User: The target is a HEAT repeat domain-containing protein from Actinokineospora. Residues are numbered from 1 along each chain.
Target sequence: MDDKSRAELLGIVRRGEVVSATDALLCIVLNEPDNRWVEQVVLECLEAGKTEAVRQLAVTCVGHIVRLHGELVDSRLRRKLDEYAKDPTYAGLVEAARDDIEVYERRGPF
Starting nanobody sequence: QVQLVESGGRLVQTGGSLRLSCAASGDISGIVTIGWFRQAPGKEREFVAAIILRAGRTYYADSVAGRFTISRDNAKNTVALQMNSLKPEDTAIYYCAALSLFGHPRDFSYWGQGTQVTVSS
Structures and outcomes alike are computed, not measured: each change's effect is inferred from how favourably a structure prediction model rates the interface. First, Y59->K in CDR2: is it predicted to bind the target more tightly or more loosely than the parent sequence?

Expert: More loosely, by the prediction. In the parent sequence, the binder's Y59 lies against the target's Y104 and F110, and its side chain hydrogen-bonds to the backbone of Y104. With K59 the model settles on no reliable placement, so there are no new contacts to compare. A likely reason is that lysine has no aromatic ring to set against those two target rings. Y59 stays.

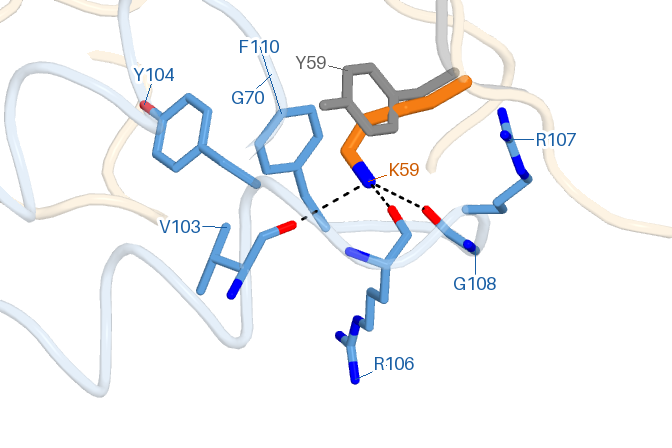
Y59->K near target residues Y104, R107 and F110, with the old side chain gray, the new one orange and the target's residues blue. Dashes in these pictures mark polar contacts in a single prediction; the text goes by what most predictions agree on, which may be fewer bonds.

User: Next, I52->R/L101->G, one replacement in CDR2 and one in CDR3. Claim: this variant is predicted to be a better binder than the parent sequence. Agree or disagree?

Expert: Disagree; it is predicted to bind far worse. Binder I52 packs against the target's Y104. L101 rests on the target's H64 and R67, and its backbone hydrogen-bonds to R67. The variant has no dependable modelled pose. Losing two greasy side chains, with a positive charge added near the target's own R67, probably hurts, but the pair was changed together and the blame can't be divided. Both replacements are dropped.

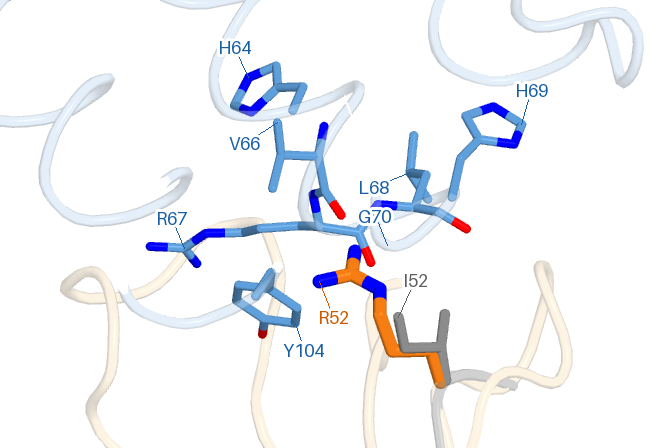
I52->R laid onto the earlier design's pose, near target residues R67, L68 and Y104.

User: Now S100->H, in CDR3. Is complex formation with the target predicted to be favoured or disfavoured?

Expert: Favoured, according to the model. The contacts don't show why. S100 offers a backbone hydrogen bond to the target's R67, while H100 has only marginal contact with that residue. On paper that is a loss, so the gain remains unexplained. H100 is carried forward in the parent sequence.

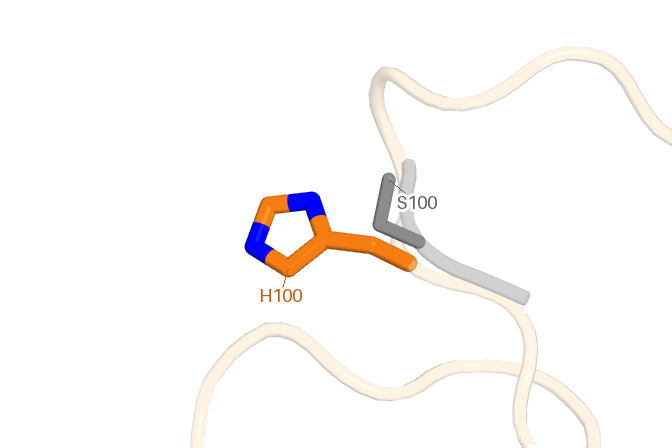
S100->H in CDR3, with no target residue close enough to be drawn.

User: With H100 in place, take L99->A, also in CDR3. Is it worth pursuing for binding?

Expert: No, it is predicted to bind far worse. L99 has only a slight contact with the target's Y104, and the A99 variant gives no trustworthy pose. So small a contact doesn't account for so large a predicted drop. Perhaps leucine's greasy bulk matters in ways the contact list misses. L99 is kept.

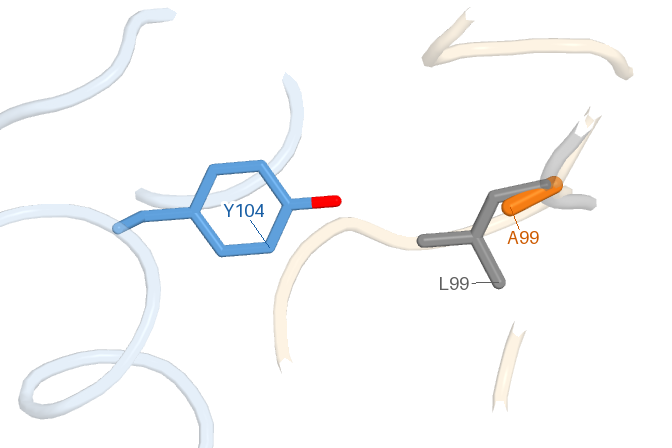
L99->A laid onto the earlier design's pose, near target residue Y104.

User: What about I52->S/A55->L, both in CDR2? Harmful or helpful?

Expert: Harmful, apparently, and by a large predicted margin. I52 packs on the target's L68 and Y104, and A55 sits against H69. The variant's placement is again unreliable. Serine is smaller and more polar than isoleucine, which may suit that greasy contact poorly, while leucine may be too bulky where alanine fits. Those are only possibilities, since the two changes came together. The parent sequence keeps I52 and A55.

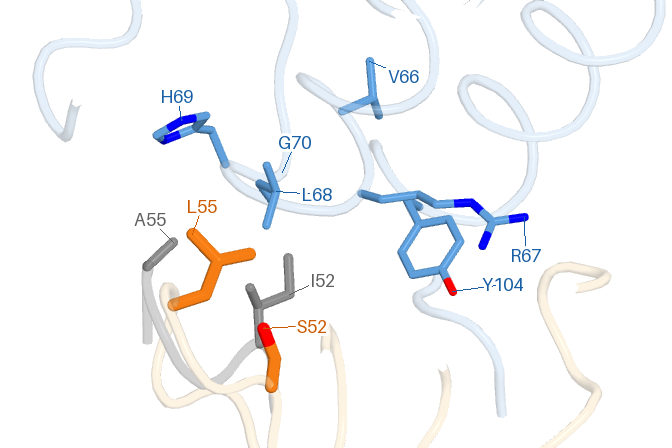
I52->S/A55->L near target residues L68, H69 and Y104.

User: Next is R54->F/H104->G, one replacement in CDR2 and one in CDR3. Is this predicted to bind more tightly or more loosely than the parent sequence?

Expert: More tightly, in the model's estimate. R54's side chain hydrogen-bonds to the backbone of the target's L30. F54 gives that up and instead lies against E32, P33, L68 and H69. At 104, both the old histidine and the new glycine only graze the target's R67. The broad contact of an aromatic ring may suit this patch, but this round alone can't say which replacement helps. F54 and G104 both join the parent sequence.

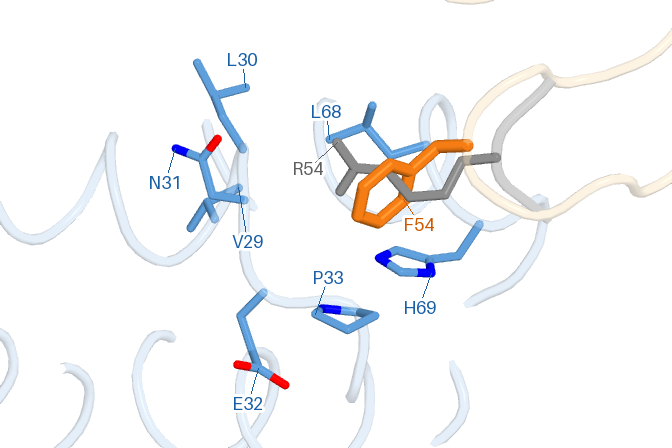
R54->F/H104->G, showing position 54 near target residues E32, P33, L68 and H69.

User: Then T33->V, in CDR1. Claim: this variant is predicted to be a better binder than the parent sequence. Agree or disagree?

Expert: Agree; the prediction has it binding better. T33 hydrogen-bonds to the target's Y104. V33 loses that bond but packs on both Y104 and F110. Valine is close to threonine in size but lacks its polar group, so the likely gain is a greasier surface facing two aromatic rings. V33 is carried forward.

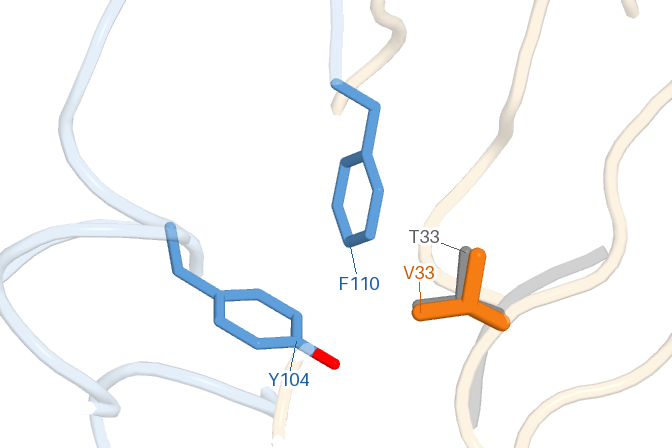
T33->V near target residues Y104 and F110.

User: Back to position 54 in CDR2, with F54->H. Is complex formation predicted to be favoured or disfavoured?

Expert: Disfavoured, on the model's reckoning. F54 reaches across the target's N31, E32, P33, L68 and H69. H54 keeps only L68 and H69. Histidine is also a ring, but a smaller and more polar one, which probably covers this patch less well. Because only position 54 changes here, the round supports phenylalanine over histidine there. F54 stays.

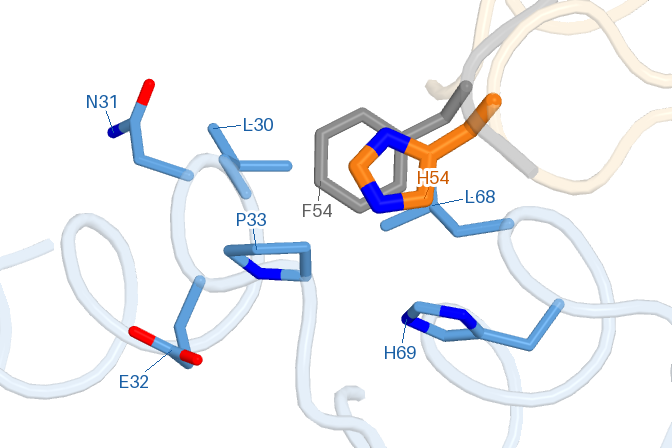
F54->H near target residues N31, E32, P33, L68 and H69.

User: And G104->D, in CDR3? Is it worth pursuing for binding?

Expert: No, it is predicted to bind worse. G104 just grazes the target's R67. An aspartate there might be expected to attract that arginine, yet D104 makes no lasting contact with the target. Elsewhere, the binder's I52 loses its packing on R67, L99 its packing on F110, and P105 its backbone hydrogen bond to Y104. Opposite charge alone doesn't seem to be enough here. G104 remains.

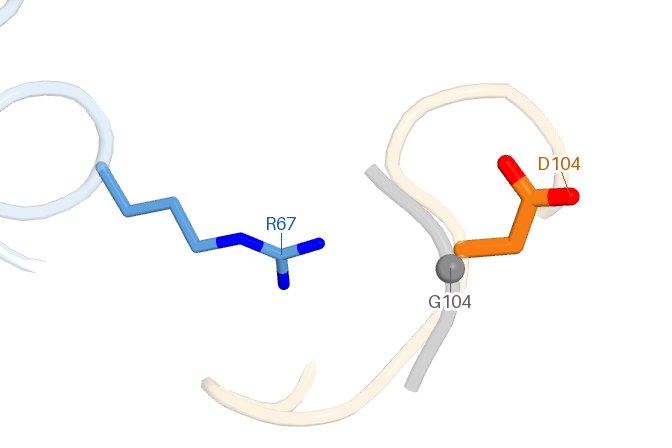
G104->D near target residue R67.

User: Consider L99->Y/L101->F, two CDR3 replacements. Harmful or helpful?

Expert: Harmful, apparently, with a large predicted loss. In the parent sequence L99 now packs on the target's F110, while L101 packs on H64 and R67 and hydrogen-bonds to R67 through its backbone. The variant yields no pose to rely on. Both new side chains are larger aromatics, so crowding is a reasonable guess, though the two effects can't be separated. Both leucines stay.

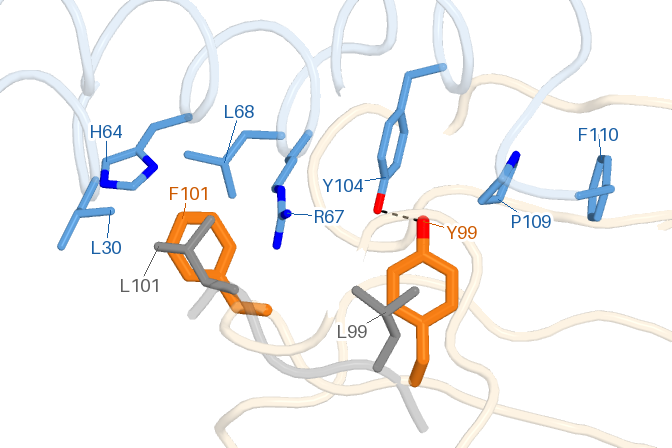
L99->Y/L101->F near target residues H64, R67, Y104 and F110.

User: At position 59 in CDR2, try Y59->H. Is it predicted to bind more tightly or more loosely than the parent sequence?

Expert: Far more loosely, the model suggests. Y59 packs on the target's Y104 and F110 and hydrogen-bonds to the backbone of Y104. H59 still touches F110, adds R107, and bonds to the backbone of G108, but it loses Y104 altogether. Histidine's smaller ring is probably a poor substitute for tyrosine's. Y59 stays.

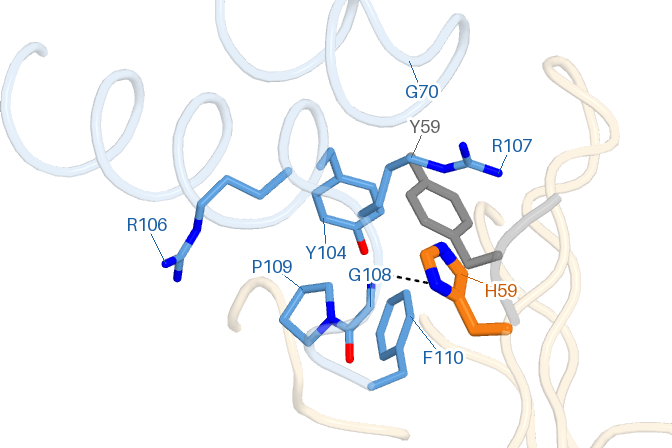
Y59->H near target residues Y104, R107, G108 and F110.

User: Same position, Y59->T. Claim: this variant is predicted to be a better binder than the parent sequence. Agree or disagree?

Expert: Disagree; it is predicted to bind far worse. T59 hydrogen-bonds to the backbone of the target's R107, but it has none of tyrosine's packing on Y104 and F110. Threonine has no ring and much less bulk, so one polar contact probably can't make up the difference. The parent sequence is unchanged.

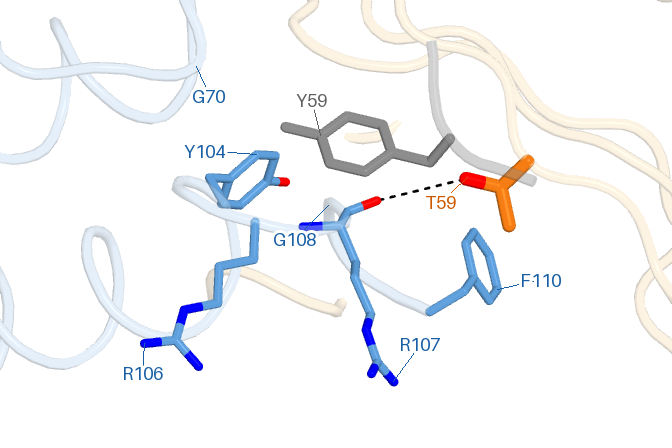
Y59->T near target residues Y104, R107 and F110.

User: Now R57->K, in CDR2. Is complex formation predicted to be favoured or disfavoured?

Expert: Favoured, by the prediction. R57's side chain hydrogen-bonds to the backbone of the target's G70 and packs on that residue. K57 keeps both contacts and adds hydrogen bonds to the backbone of Y104 and R106. Both side chains are positively charged, so the gain probably comes from those extra bonds and not from charge. K57 enters the parent sequence.

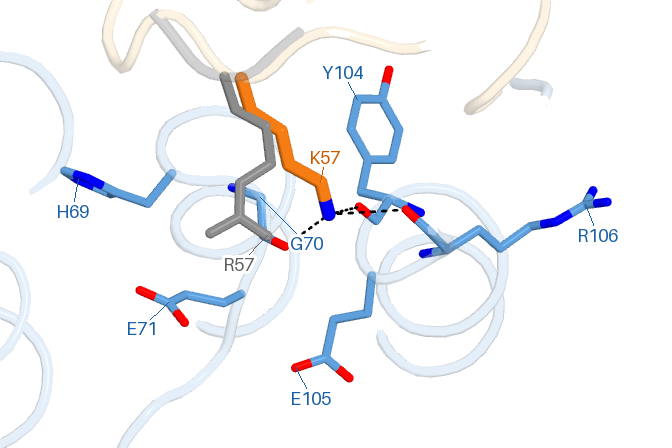
R57->K near target residues G70, Y104 and R106.

User: With K57 in place, is V33->S in CDR1 worth pursuing for binding?

Expert: No, it is predicted to bind far worse. V33 packs on the target's Y104 and F110, whereas S33 has only a faint contact with Y104. The binder's L99 also loses its packing on F110, and K57 its bond to the backbone of R106. Serine is smaller and more polar than valine, a likely poor match for two aromatic rings. V33 stays.

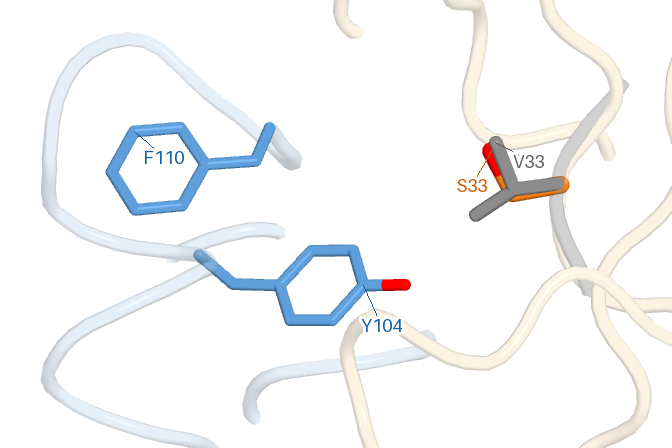
V33->S near target residues Y104 and F110.

User: F108->Y, in CDR3: harmful or helpful?

Expert: Neither, apparently; predicted binding is about the same. F108 packs on the target's F110. Y108 packs on P109 instead and hydrogen-bonds to its backbone. Meanwhile the binder's V33 and A50 lose their packing on F110, and F47 loses P109. The new polar contact may roughly offset those losses. With no predicted gain, F108 is retained.

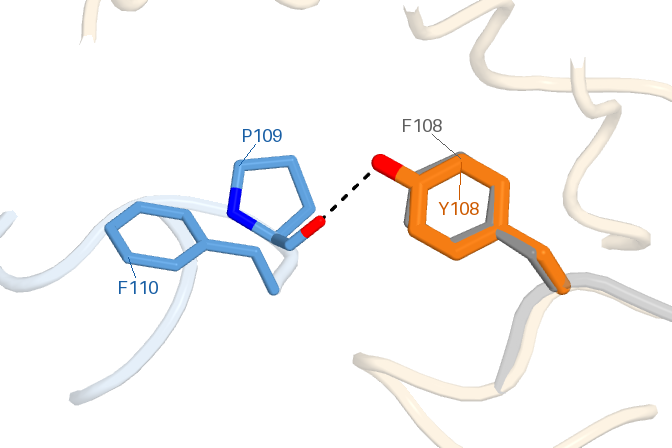
F108->Y near target residues P109 and F110.

User: What of V33->M, in CDR1? Is it predicted to bind more tightly or more loosely than the parent sequence?

Expert: More loosely, by the model's estimate. M33 still packs on the target's Y104 but no longer on F110. The binder's F47 also loses P109, and A50 loses F110. Methionine is greasy like valine but longer, so size is the probable problem. V33 stays.

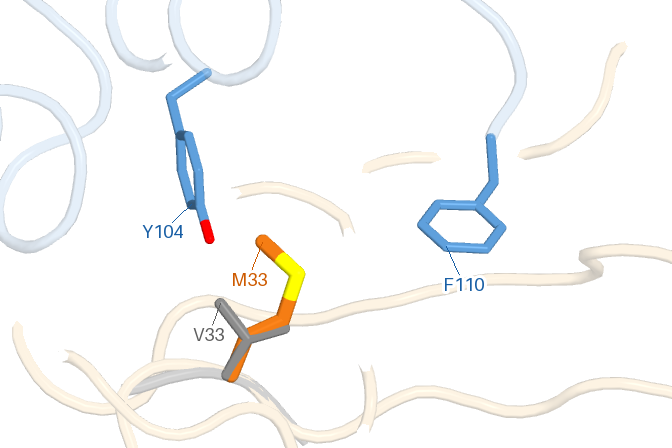
V33->M near target residues Y104 and F110.

User: Y59->K again, this time in the current parent sequence. Claim: this variant is predicted to be a better binder. Agree or disagree?

Expert: Disagree; it is predicted to bind far worse. This time the model does place K59. It hydrogen-bonds to the backbone of the target's V103, R106 and G108 and packs on F110, but tyrosine's packing on Y104 and P109 is gone. Even three such bonds don't seem to replace the aromatic ring. Y59 remains.

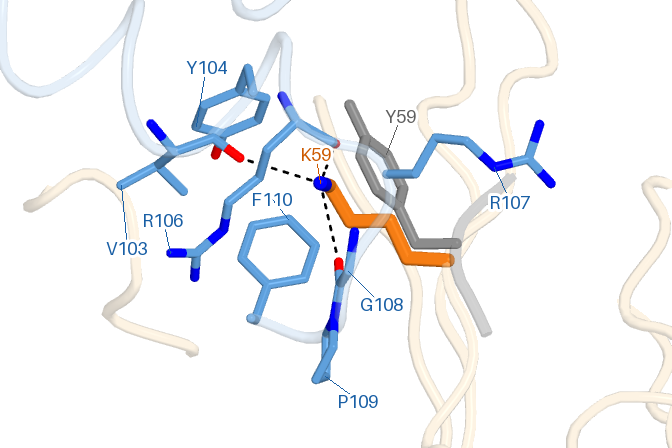
Y59->K near target residues V103, Y104, R106, G108 and F110.

User: Which sequence is the overall best, then?

Expert: The parent sequence as it has stood since R57->K. It carries T33->V, R54->F, R57->K, S100->H and H104->G, and is predicted to bind far better than the starting nanobody.
Final sequence: QVQLVESGGRLVQTGGSLRLSCAASGDISGIVVIGWFRQAPGKEREFVAAIILFAGKTYYADSVAGRFTISRDNAKNTVALQMNSLKPEDTAIYYCAALHLFGGPRDFSYWGQGTQVTVSS

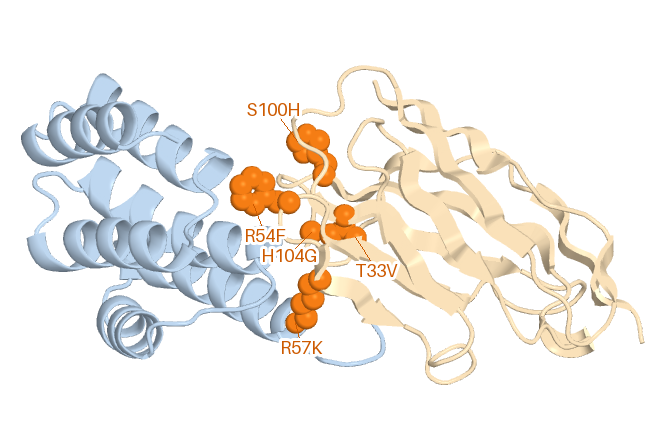
The whole final complex, with the target pale blue, the binder pale orange and the side chains that differ from the start shown as orange spheres.

User: So what does this target want from a binder?

Expert: The predictions favor a greasy, partly aromatic surface against the target's Y104 and its tail, P109 and F110. Y59 is the clearest anchor: lysine, histidine and threonine are all predicted to be worse there, even when they form new hydrogen bonds. Position 33 wants a compact, greasy side chain. Valine is favored over threonine, serine and the longer methionine. At 108, phenylalanine and tyrosine come out about equal.

Around the target's E32, P33, L68 and H69, phenylalanine at 54 is favored over histidine. Its advantage over arginine is less certain, because that change came together with H104->G. Position 57 suits a lysine that can reach the backbone of G70, Y104 and R106.

In CDR3, L99 should keep its bulk, since alanine is predicted to be far worse. L101 packs on H64 and R67, and I52 on R67, L68 and Y104. Both look worth keeping, but they were only ever changed alongside another residue. Glycine at 104 is favored over aspartate, while histidine at 100 is favored for reasons the contacts don't reveal.

What to avoid is trading greasy contact near Y104 and F110 for polar groups, or assuming that one more hydrogen bond or an opposite charge will pay for lost packing.